A binder for this site must cover exposed nonpolar side chains while also satisfying the backbone groups, polar residues and charges that lie among them. The target is a Zn-binding protein from Aquitalea involved in type VI secretion. All structures and outcomes here are computed predictions, and binding has not been measured.

Target sequence: MRFVIRQGCRITGRGEVVEGMVDGPTLLGIPVSFIGAKVRCDVCNRIGVIAMAGPRGTLGQNNIKGKTLALSGDLVLCRCPVHPRLIHDCQEWQVAT

Starting minibinder, 93 residues: QNIFERFEREARRSPEAALRFGERVMRRIARRQARGNETGQIIVMTLFQVILDGADEEELEIFREVAEDYGLDFEEVARIAERMRRILLRVFQ

Structure prediction before any mutation:
Amino acid sequence: MRFVIRQGCRITGRGEVVEGMVDGPTLLGIPVSFIGAKVRCDVCNRIGVIAMAGPRGTLGQNNIKGKTLALSGDLVLCRCPVHPRLIHDCQEWQVAT
Amino acid sequence: QNIFERFEREARRSPEAALRFGERVMRRIARRQARGNETGQIIVMTLFQVILDGADEEELEIFREVAEDYGLDFEEVARIAERMRRILLRVFQ
């Protein structure tokens, strides 16, 4: 089971998801994020992007408003030798994988 | 039949069928390009997905840079994904 990531979610190490869907769904008033969204990594001081990682089911199952949902445990493609992973901050929206 | 003819046949059955077939094709490409590197496979599959989602050139620029850092063929993946996207748009427009 994996949880939907929203803007402002933290990452392993230090950093924050800085991009959420424009005109998309919210999770308790905060925009949800998506695959390819920007993340600020404070360890390597780079803007990275969210990559799909781990079990996810069929590619189309999590597509909302033309974007694919970012899930807890997804990777951040920044310059760190070990890529950070996304940490959810809300358990209200769970995705079966 | 080539992969795009097969992809189109699957798309005429459903968007889900096309996406399942496209995923299988792209995972085979990802394994070949990444040469056993798990992160490289993740990059290829993510690039496939964001192109299917309609990412523009600005959105893709970070992916181009990352793909080059891992020795991946960005242009091959993008060409295939973009053609698959065009097929989906034509079938379901």

The binder meets the target mainly through helices 3 and 4. Each trial changes the parent sequence, meaning the best binder design up to that point.

## Trial 1: position 46

The change is T to S at position 46 in helix 3, where threonine rests on target A51 and hydrogen-bonds to the backbone of target M52. It is computed to be strongly favorable and enters the parent sequence. Serine keeps both contacts, suggesting that threonine's extra methyl group fits poorly this close to the target.

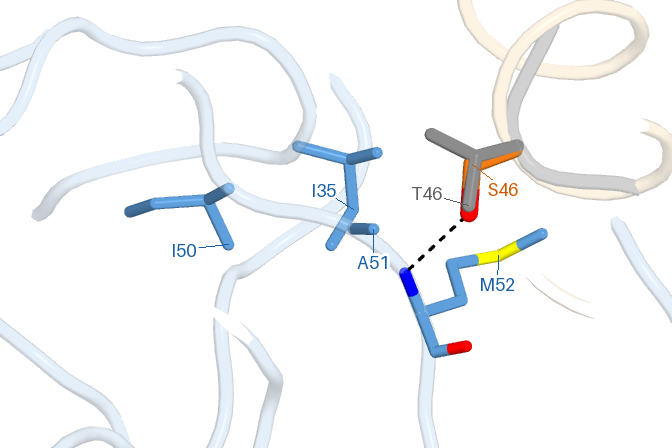
T to S at position 46 near target A51 and M52, with the old side chain gray, the new one orange and target residues blue. Each close-up shows one of several predicted models, with close polar atoms joined by dashes; the text counts only contacts that most of the models share.

## Trial 2: position 66

V to I at position 66 enlarges a helix 4 residue lying against target L77. The computed effect is neutral, so valine stays. Isoleucine also reaches target R79, without evident benefit.

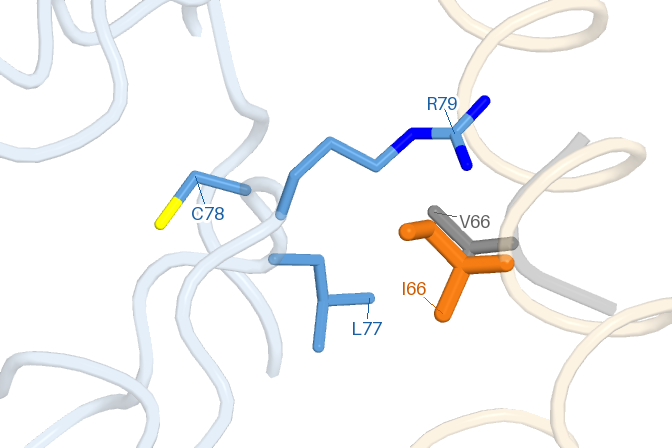
V to I at position 66, with target L77, C78 and R79.

## Trial 3: position 53

D to L at position 53 replaces a helix 3 aspartate that hydrogen-bonds to target N63 and T68 and touches target G66 and K67. The result is computed to be strongly unfavorable. Leucine retains only the G66 contact, probably leaving this loop's polar groups without a partner.

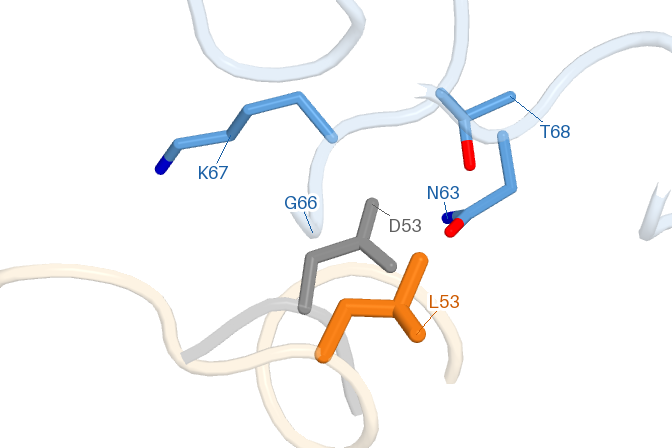
D to L at position 53, with target N63, G66, K67 and T68.

## Trial 4: positions 23, 48, 58 and 63

This trial combines E to K at position 23, F to L at 48, E to S at 58 and F to Y at 63. Binder E23 and F48 contact target L59, binder E58 pairs with target K38, and binder F63 covers target V49 and L77. The set is computed to be strongly unfavorable. Tyrosine adds a hydrogen bond to the backbone of target I50, but losing those two L59 contacts and the salt bridge may outweigh it.

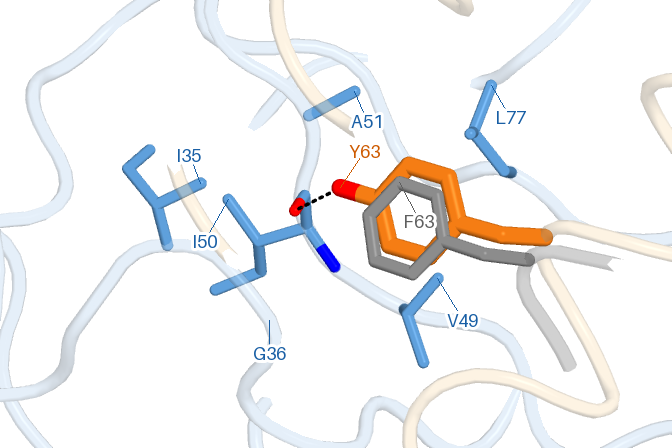
F to Y at position 63, with target V49, I50 and L77.

## Trial 5: positions 49 and 59

Q to E at position 49 accompanies E to D at position 59. The original glutamine contacts target M52 and T68, while binder E59 sits near the like-charged target E19. Together they are computed to be unfavorable. Binder E49 additionally touches target L59, and binder D59 pairs with target K38 but remains near E19. These gains do not explain the result, although partly burying a new charge at 49 could be costly.

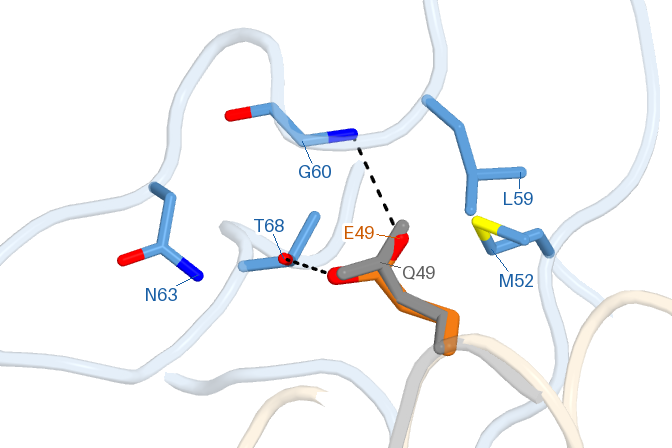
Q to E at position 49, with target M52, L59 and T68.

## Trial 6: positions 59 and 66

E to Q at position 59 removes the charge near target E19, and V to I at position 66 alters the contact with target L77. This pair is computed to be favorable, and both changes are carried forward. Glutamine hydrogen-bonds to the backbone of target G36, while isoleucine stays on L77. Since isoleucine alone is neutral, the gain likely comes from exchanging repulsion for a hydrogen bond.

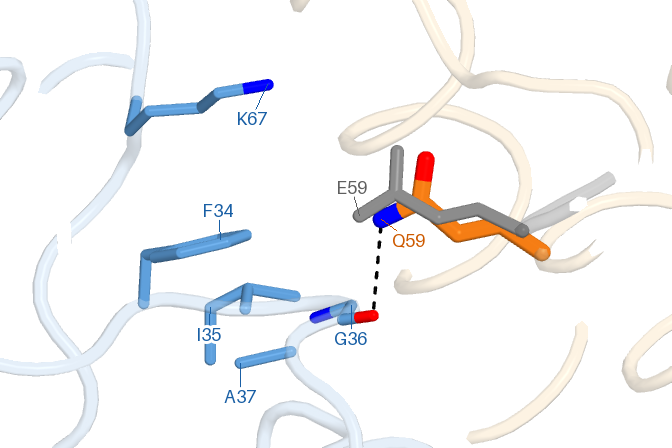
E to Q at position 59, with target I35, G36 and A37.

## Trial 7: positions 14, 53, 59 and 62

The changes are S to G at position 14, D to Q at 53, Q to E at 59 and I to E at 62. The serine has no lasting target contact; the others engage the target's N63–T68 loop, G36 and V49, respectively. The combination is computed to be strongly unfavorable, and no reliable complex emerges. Placing a charge against nonpolar V49 is one plausible cause.

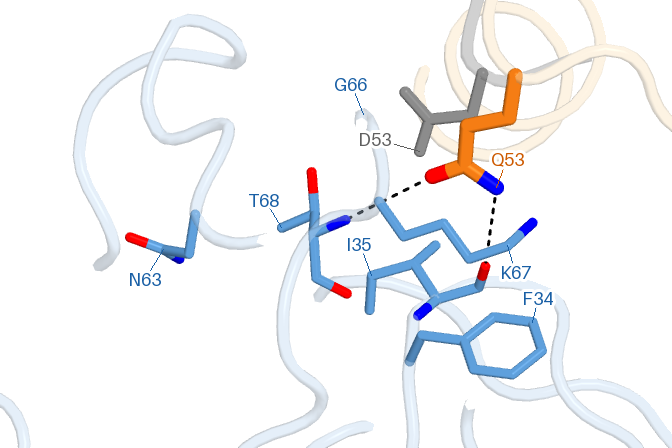
D to Q at position 53, with target N63, K67 and T68.

## Trial 8: positions 59 and 66

Q to K at position 59 and I to F at position 66 replace the partners of target G36 and L77. The outcome is computed to be strongly unfavorable. Lysine forms a salt bridge with target E19 but lacks the backbone hydrogen bond, and phenylalanine extends to target C78. Either the missing bond or the ring's bulk could be responsible.

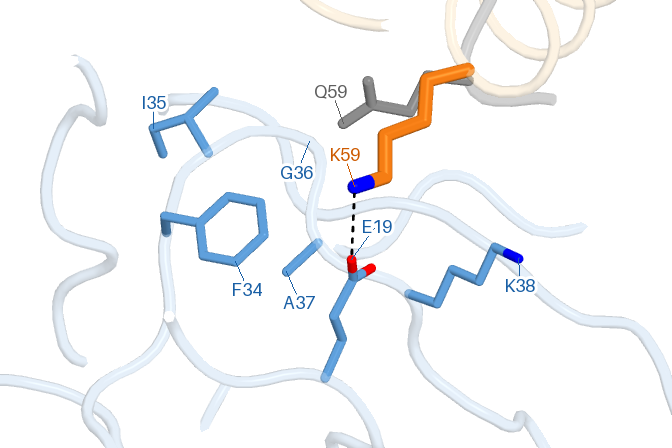
Q to K at position 59, with target E19, G36 and K38.

## Trial 9: position 53

D to E at position 53 lengthens the side chain bonded to target N63 and T68. The change is computed to be neutral, leaving the parent sequence as it is. Glutamate makes the same contacts, so the loop appears to accept either length.

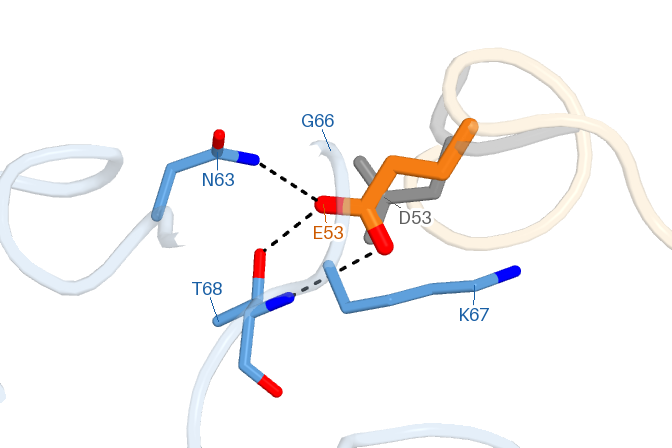
D to E at position 53, with target N63 and T68.

## Trial 10: positions 19, 39, 53 and 75

L to R at position 19, T to I at 39 and E to D at 75 join D to E at 53, the partner of the target's N63–T68 loop. Binder L19 grazes target L59 and G60, binder T39 grazes target L75 and H83, and binder E75 has no persistent contact. The set is computed to be favorable, and all four changes enter the parent sequence.

Positions 19 and 39 remain marginal, 75 stays uninvolved, and 53 keeps its bonds. Elsewhere, binder I42 gains contact with target A51 and binder D56 pairs with target K38. The contacts do not reveal which change helps.

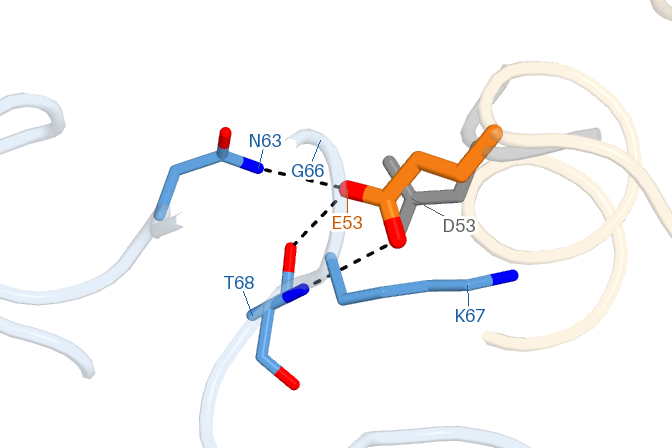
D to E at position 53, beside target N63, G66, K67 and T68.

## Trial 11: positions 62 and 70

I to L at position 62 reshapes a residue covering target I47, G48 and V49, while Y to F at position 70 alters one hydrogen-bonded to target H83. The pair is computed to be unfavorable. Leucine keeps V49 but trades the other two for target K38, and phenylalanine loses steady contact. Both isoleucine's branching and the tyrosine hydroxyl may matter.

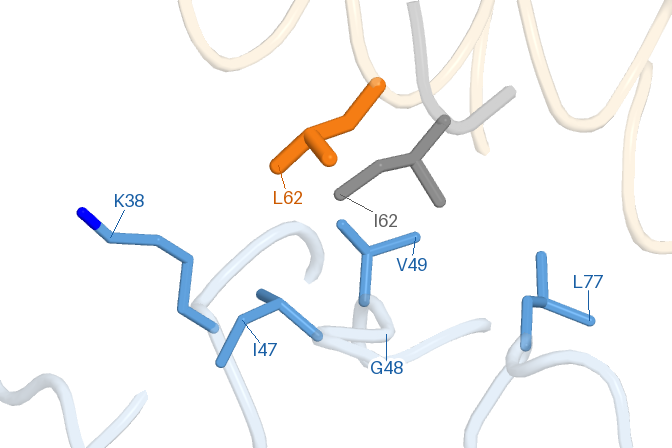
I to L at position 62, with target K38, I47, G48 and V49.

## Trial 12: positions 43, 46, 53 and 66

I to L at positions 43 and 66, both on target L77, comes with S to Y at 46, beside target A51 and M52, and E to W at 53, on the target's polar loop. This variant is computed to be strongly unfavorable and cannot be placed reliably on the target. The two large rings may prevent helix 3 from seating.

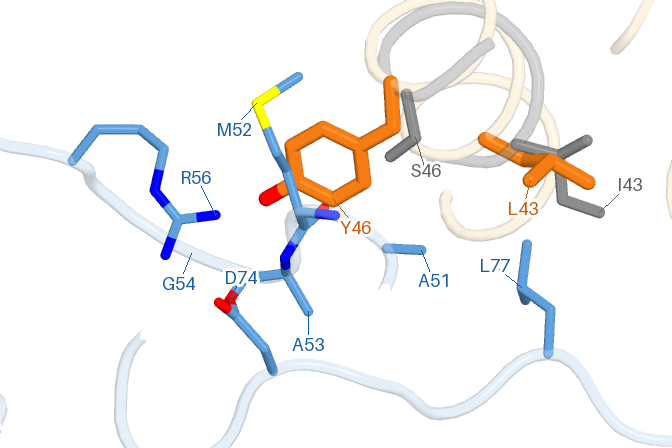
S to Y at position 46 and I to L at position 43, overlaid on the parent's pose near target A51, M52 and L77.

## Trial 13: positions 46, 50, 56 and 58

Here the changes are S to L at position 46, V to I at 50, D to F at 56 and E to R at 58. The serine contacts target A51 and M52, the valine touches target I35, and both acids pair with target K38. The result is computed to be strongly unfavorable, with no dependable binding geometry. Crowding at 46 and removal of the lysine's partners are both possible causes.

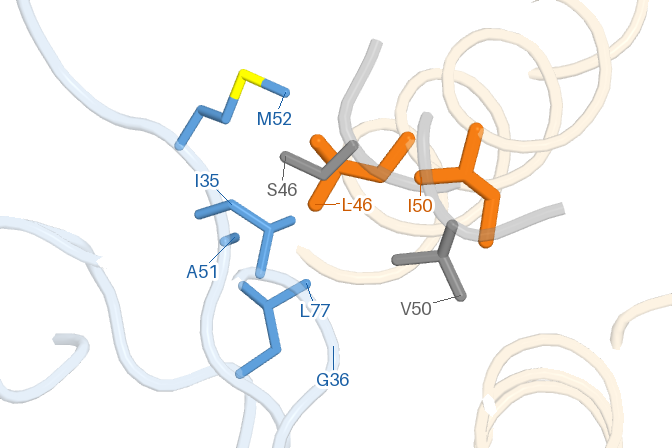
S to L at position 46 and V to I at position 50, with target I35, A51 and M52.

## Trial 14: position 53

E to Q at position 53 removes the charge from the partner of target N63 and T68. Little difference is computed, and glutamate is retained. Glutamine hydrogen-bonds to the backbones of target I35 and T68, suggesting that hydrogen bonding matters more here than charge.

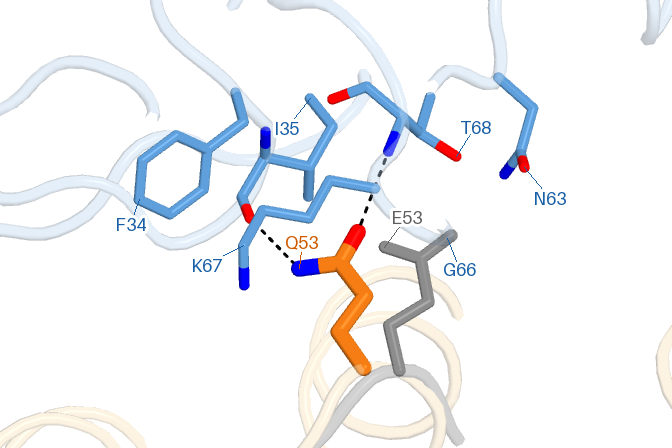
E to Q at position 53, with target I35, K67 and T68.

## Trial 15: position 59

Q to F at position 59 replaces the amide bonded to the backbone of target G36. This single change is computed to be strongly unfavorable. The ring lies against target G36 and V49 without that bond, and binder E58 loses its salt bridge to target K38. Nonpolar contact seems a poor substitute here.

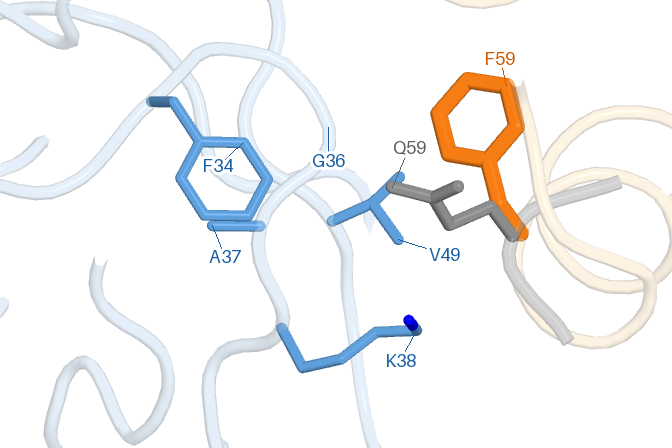
Q to F at position 59, with target G36, K38 and V49.

## Trial 16: positions 46, 49, 53 and 66

S to Y at position 46, Q to N at 49, E to L at 53 and I to V at 66 are made together. The first three original residues supply hydrogen bonds to target M52, N63 and T68, and the isoleucine touches target L77. The set is computed to be strongly unfavorable, leaving the binder's placement uncertain. Disruption of helix 3's polar contacts is a likely reason, though no change is isolated.

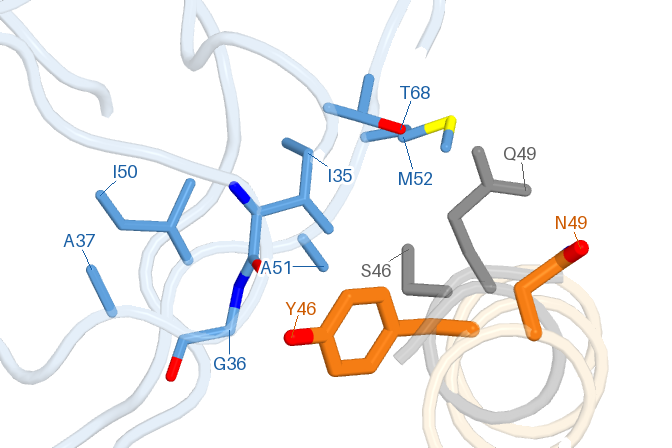
S to Y at position 46 and Q to N at position 49, with target A51, M52 and T68.

## The resulting design

The best design comes from trial 10 and is computed to be far more favorable than the start. It carries R19, I39, S46, E53, Q59, I66 and D75.

Final sequence: QNIFERFEREARRSPEAARRFGERVMRRIARRQARGNEIGQIIVMSLFQVILEGADEEQLEIFREIAEDYGLDFDEVARIAERMRRILLRVFQ

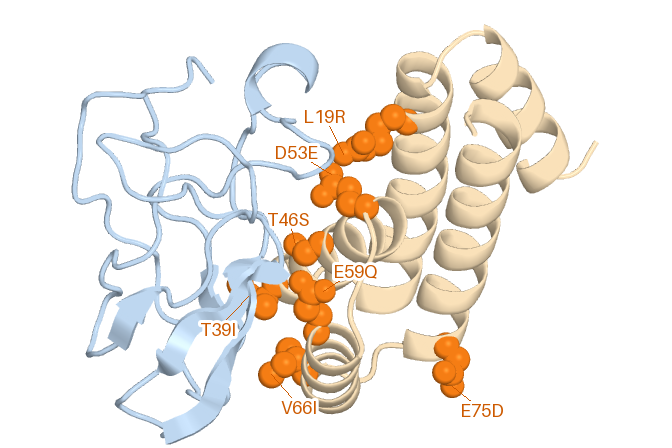
The final complex, with the target pale blue, the binder pale orange and side chains that differ from the start as orange spheres.

On binder helix 3, the predictions favor a small serine at 46 against target A51 and M52, and a hydrogen-bonding side chain at 53, where D, E and Q perform similarly. On helix 4, they favor a neutral amide at 59 facing the backbone of target G36.

Around these positions, the preferred model keeps binder I42, I43, V50, I62, F63 and I66 over the nonpolar surface that includes target I35, V49, L75 and L77. Binder Q49 and Y70 hydrogen-bond to target T68 and H83, and binder acids pair with target K38 and R79.

The predictions most directly disfavor leucine at 53 and phenylalanine at 59. Combined changes also argue, less certainly, against bulk at 46, charge at 59 or 62, and removal of the acids facing target K38.